# Antibody variants against a DUF1284 domain-containing protein

Target, a DUF1284 domain-containing protein: MSRLRGHHLICLNFFKGEGYSEDFVENLRRVVSDSEIEVVFGADDVCERCPYLKDGVCSYSESAEEEVTELDQMAYRLLSTYPGQRTTWHEVKEKLPEIMRTWKEFACSECDWKTVCEEHEEWKKY

Starting antibody Fv (numbered sequentially along each chain, with H: for heavy, L: for light and no prefix for the target): VH: QVQLVQSGAEVKKPGASVKVSCKAFGYNFLVYAMHWVRQAPGQGLEWVGWIRPFTGRTRYAQKFQGRVTMTRDTSISTAYMELSRLRSDDTAVYYCARIPFFGRGKGWSWGQGTMVTVSS VL: DIQMTQSPSSVSASVGDRVTIACQASQYIRNRLNWYQQRPGKAPQLLIYKATNLRSGVPSRFSGSGSGTDFTLTINSLQPEDFATYYCQQSDRDSSTFGGGTKLEIK

Every structure and binding effect described here is a computational prediction, not a measurement.

## Design 1

What follows from F to L at position H:54 in CDR-H2 and F to G at position H:102 in CDR-H3?

Prediction: Computed binding holds steady, and the starting design remains the baseline. Leucine keeps the ring's contacts with target Q73, M74 and F106, while H:L30 takes over at R77. Glycine only grazes E110, suggesting that the H:F102 contact there adds little.

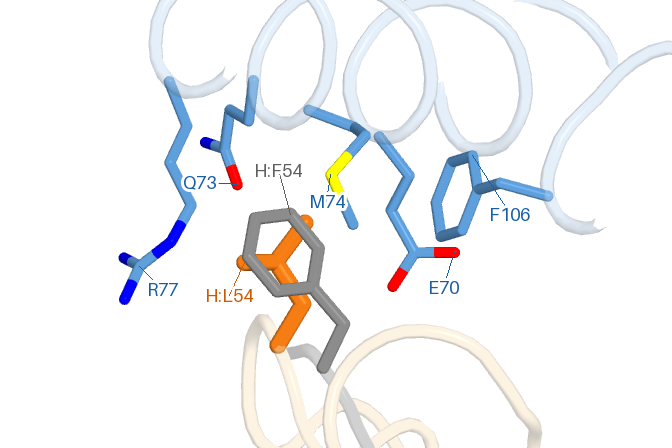
F (gray) to L (orange) at position H:54, with target Q73, M74, R77 and F106 in blue. Only one of the repeated predictions is pictured each time, with dashes for its possible hydrogen bonds; only those that persist from model to model count as bonds in the text.

## Design 2

What does R to F at position H:52, in CDR-H2, do?

Prediction: Computed binding goes down sharply. H:R52 forms a salt bridge with target E70, which an uncharged ring cannot do. That loss is a plausible cause, though the variant cannot be placed reliably.

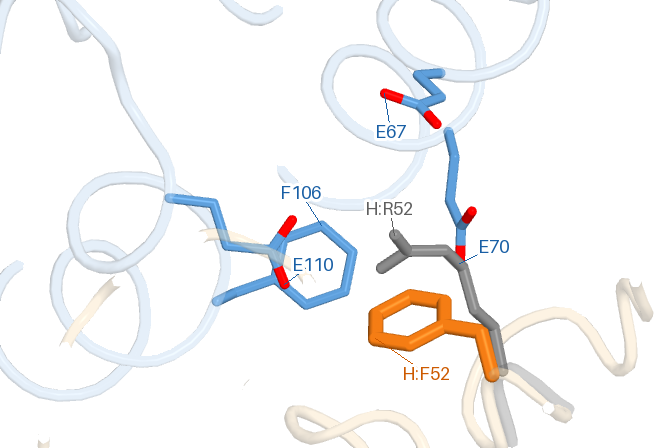
R to F at position H:52, overlaid on the baseline pose near target E67 and E70.

## Design 3

How about R to Y at position H:52 with R to S at position H:104 in CDR-H3?

Prediction: By the model, this design is less likely to bind. It gives up the arginines that meet target E70 and S109, and its own placement is uncertain. Removing positive charge probably suits this acidic surface poorly.

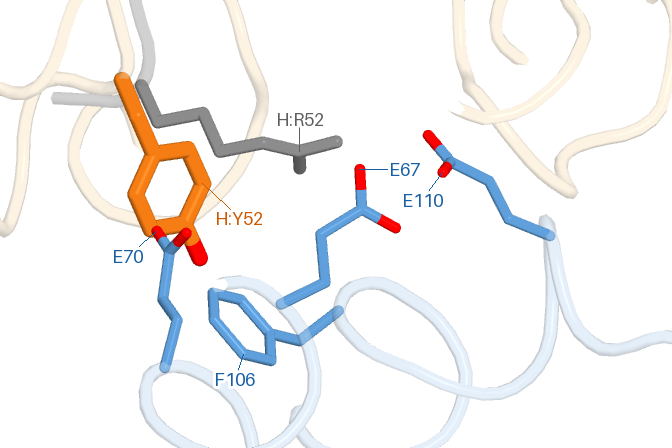
R to Y at position H:52, overlaid on the baseline pose near target E67 and E70.

## Design 4

What happens with F to P at position H:102?

Prediction: Computed binding goes up, making this the baseline. Phenylalanine rests against target E110, whereas proline only brushes S109 and E110. The antibody shifts, and L:R93 hydrogen-bonds to the E110 backbone. Proline may help by restricting the loop's shape.

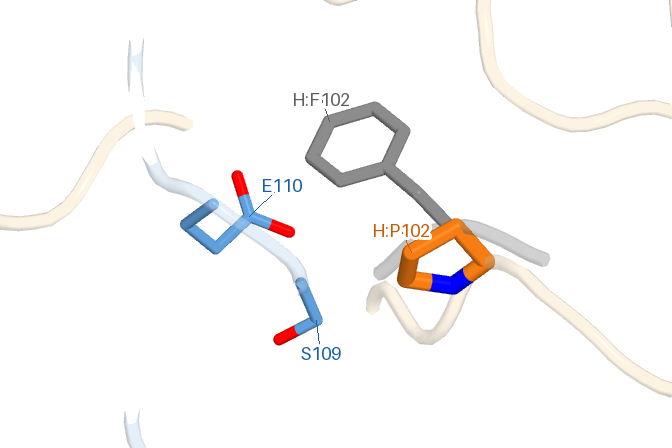
F to P at position H:102 near target S109 and E110, with the old binder overlaid on the new pose.

## Design 5

What comes of F to L at position H:54 with P to F at position H:102?

Prediction: Computed binding goes down. Leucine keeps the same target partners, but H:F102 now lies against E67 and L71 in a shifted pose, and L:R93 loses its links to E67 and E110. Given design 4, losing proline is the likelier cause.

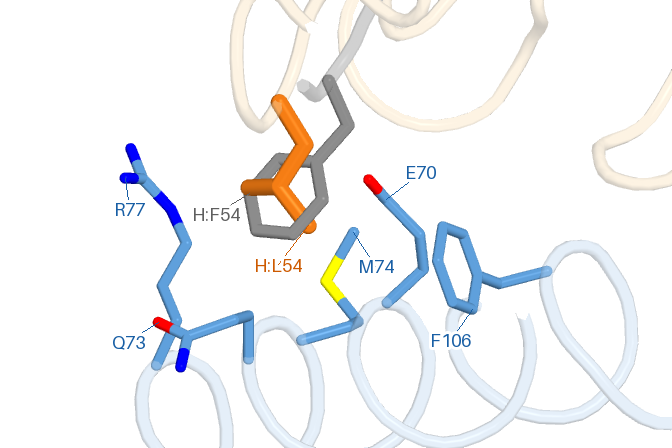
F to L at position H:54, beside target Q73, M74, R77 and F106.

## Design 6

How do V to E at position H:31, in CDR-H1, and P to K at position H:102 fare?

Prediction: The model makes binding far less likely, and gives no dependable pose. H:V31 touches target E105 and F106, so glutamate there could face both repulsion and a nonpolar neighbor. Replacing the proline may also contribute.

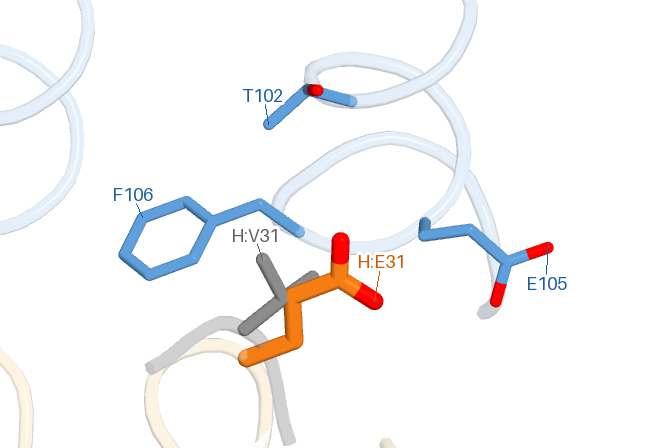
V to E at position H:31, beside target T102, E105 and F106.

## Design 7

What about V to L at position H:31 with W to S at position H:108 in CDR-H3?

Prediction: Computed binding rises, and both mutations join the baseline. The longer leucine keeps target E105 and F106 and also reaches T102. Elsewhere, H:P100 meets E110 and L:R30 engages D112 more closely, while L:R93 loses its hydrogen bond to E110. Position H:108 has no lasting target contact either way, but could act indirectly.

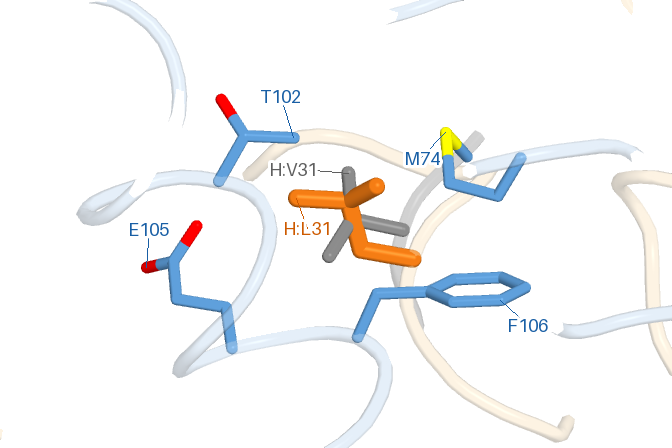
V to L at position H:31, beside target M74, T102, E105 and F106.

## Design 8

What results from I to G at position H:99 in CDR-H3 and R to K at position L:93 in CDR-L3?

Prediction: Computed binding goes up greatly, and this becomes the baseline. The mutated residues' contacts do not explain it: H:99 has no steady partner before or after, and lysine gives up arginine's contacts with target Y60, E67 and D112.

The pose shifts, however. H:R52 gains a salt bridge to E66, H:F101 meets E67, and H:F54 trades F106 for E70, while H:R57 loses its bridge to E70. Glycine may let the loop settle differently, but neither mutation is tested alone.

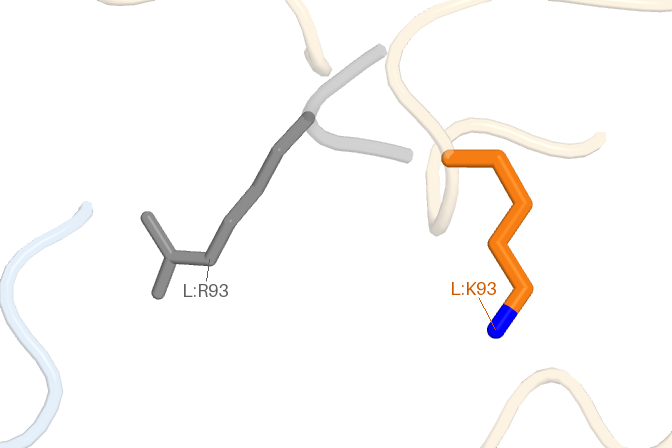
R to K at position L:93, with the old binder overlaid on the new pose.

## Design 9

What is the effect of R to N at position H:52?

Prediction: Computed binding falls steeply. Salt bridges to target E66 and E70 give way to a hydrogen bond with E70. Although H:R57 picks up a bridge to E70, short, neutral asparagine apparently cannot replace arginine's reach and charge.

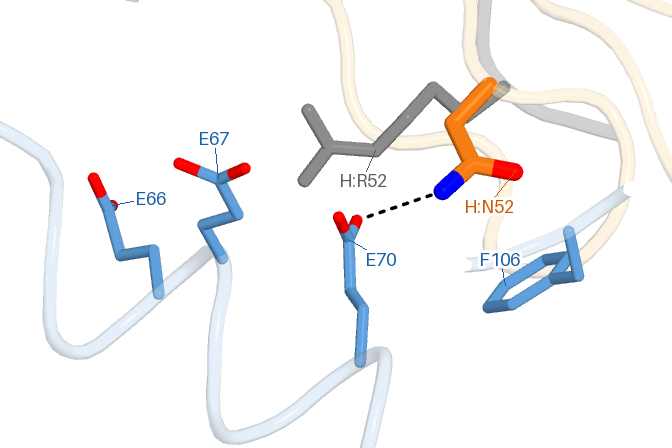
R to N at position H:52, beside target E66, E67 and E70.

## Design 10

How does R to H at position H:59, in CDR-H2, compare with the baseline?

Prediction: It is about as likely to bind, by the model, and is not kept. Arginine only skims target S63 and histidine has no steady partner, so little seems to be at stake.

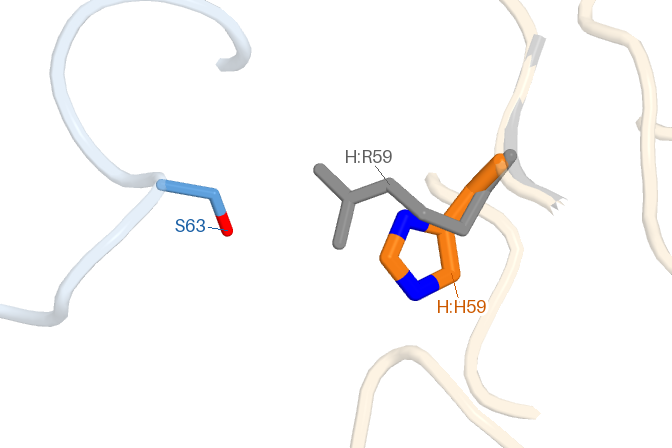
R to H at position H:59, near target S63.

## Design 11

What do Y to H at position H:32 in CDR-H1 and R to T at position H:57 in CDR-H2 do?

Prediction: Computed binding hardly moves, so the baseline stands. Histidine preserves tyrosine's hydrogen bond and contact with target E105. Threonine loses the salt bridge to E66, perhaps tolerably because H:R52 also pairs with it.

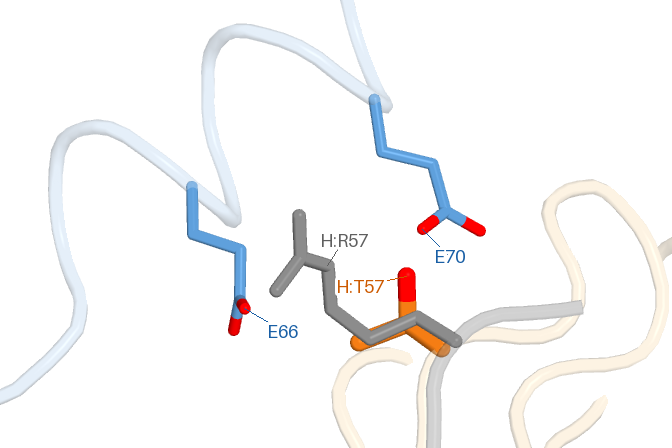
R to T at position H:57, near target E66 and E70.

## Design 12

What follows from F to R at position H:101 and P to A at position H:102, both in CDR-H3?

Prediction: Computed binding goes down. Arginine adds a salt bridge to target E70 and a hydrogen bond to the F106 backbone, but contact with E67 fades at both positions. Nonpolar L71 and F106 may prefer phenylalanine, or the loop may miss proline's stiffness.

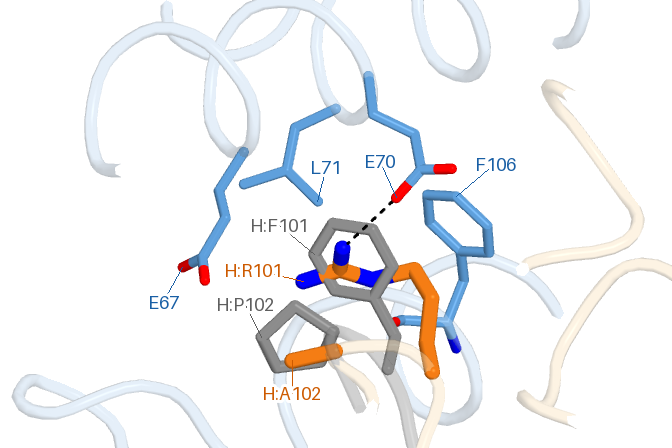
F to R at position H:101 and P to A at position H:102, beside target E67, E70, L71 and F106.

## Design 13

How about F to Y at position H:54 with F to S at position H:101?

Prediction: This design is much less likely to bind, by the model, and its pose is unresolved. Serine is probably too small to cover target E67, E70, L71 and F106 as H:F101 does. Tyrosine's added hydroxyl might also fit poorly near M74.

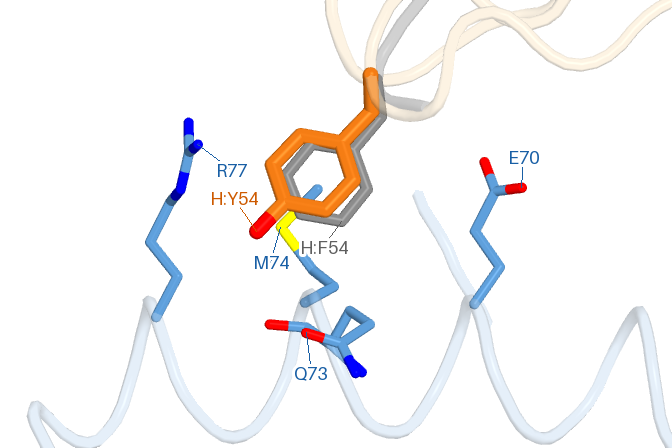
F to Y at position H:54, overlaid on the baseline pose near target E70, Q73, M74 and R77.

## Design 14

What happens with L to F at position H:30, in CDR-H1, and F to S at position H:54?

Prediction: Computed binding drops a long way, with no trustworthy pose. In the baseline, H:F54 lies along target E70, Q73, M74 and R77, while H:L30 just reaches M74, R77 and F106. Serine likely leaves that helix uncovered, and a ring at H:30 may crowd it.

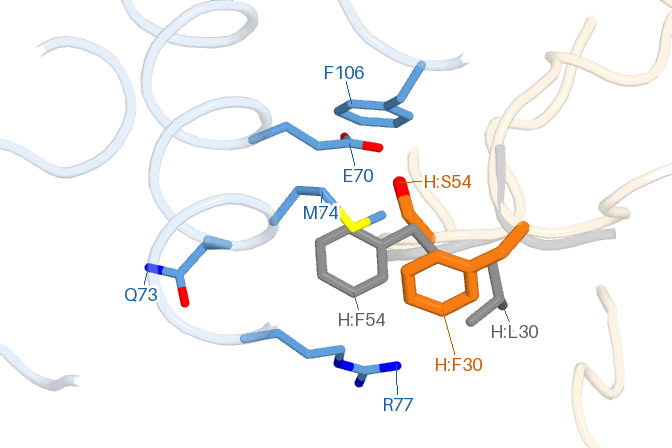
F to S at position H:54 and L to F at position H:30, overlaid on the baseline pose near target M74, R77 and F106.

## Design 15

How do R to Y at position H:52 and F to L at position H:54 fare together?

Prediction: Binding becomes far less likely, by the model, and the new contacts are uncertain. Tyrosine cannot form arginine's salt bridges to target E66 and E70. That is the likelier cause, since design 1 tolerates leucine at H:54, albeit in an earlier pose.

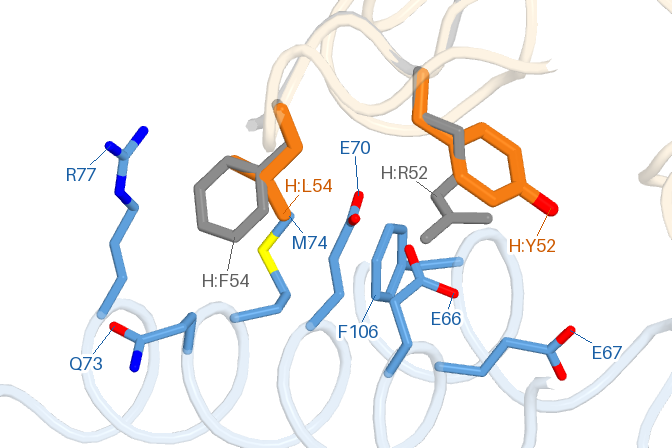
R to Y at position H:52 and F to L at position H:54, overlaid on the baseline pose near target E66, E70 and M74.

## Design 16

What results from Y to N at position H:32 and F to N at position H:54?

Prediction: Computed binding goes down heavily. H:N32 keeps the hydrogen bond to target E105 but loses the ring's broader contact. H:N54 only grazes M74 and R77, and H:F101 leaves E67. Small polar side chains seem to bury too little surface.

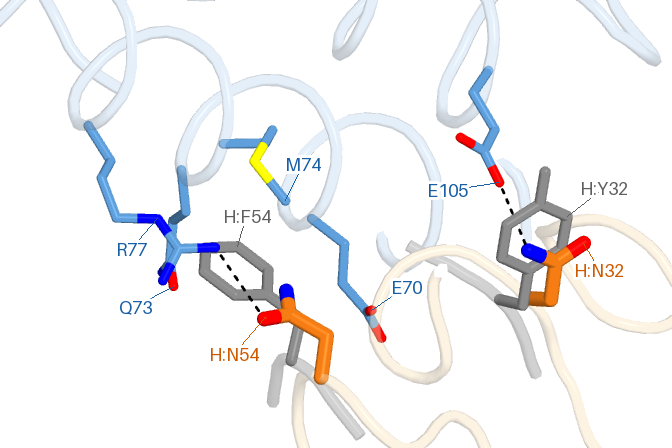
Y to N at position H:32 and F to N at position H:54, near target M74, R77 and E105.

## What this target wants

Design 8 ranks best overall, with a confidently modelled interface and computed binding far above the start.

Its sequence: VH: QVQLVQSGAEVKKPGASVKVSCKAFGYNFLLYAMHWVRQAPGQGLEWVGWIRPFTGRTRYAQKFQGRVTMTRDTSISTAYMELSRLRSDDTAVYYCARGPFPGRGKGSSWGQGTMVTVSS VL: DIQMTQSPSSVSASVGDRVTIACQASQYIRNRLNWYQQRPGKAPQLLIYKATNLRSGVPSRFSGSGSGTDFTLTINSLQPEDFATYYCQQSDKDSSTFGGGTKLEIK

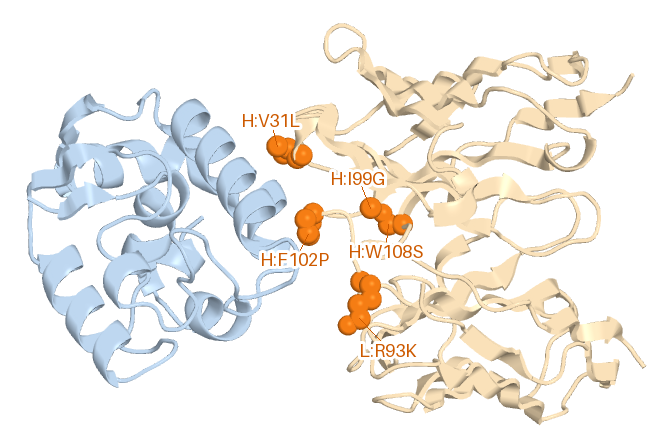
The final complex, with the target pale blue, the binder pale orange and side chains that differ from the start as orange spheres.

The predictions favor positive charge facing the target's acidic residues, above all arginine at H:52 against E66 and E70. L:R30 and L:R32 also pair with D112, though neither is varied. The arginines at H:57 and H:59 appear replaceable.

They also favor bulky nonpolar side chains on the helices: phenylalanine at H:54 near M74, phenylalanine at H:101 on L71 and F106, and leucine at H:31 by T102 and F106. At H:32, a ring that can hydrogen-bond to E105 seems sufficient. Proline is favored over phenylalanine at H:102, while H:L31 with H:S108, and H:G99 with L:K93, are supported only as pairs.

The predictions argue most clearly against a neutral residue at H:52. From paired mutations, they also suggest avoiding small polar residues at H:54 or H:101, glutamate at H:31, and arginine at H:101, even though it adds a salt bridge.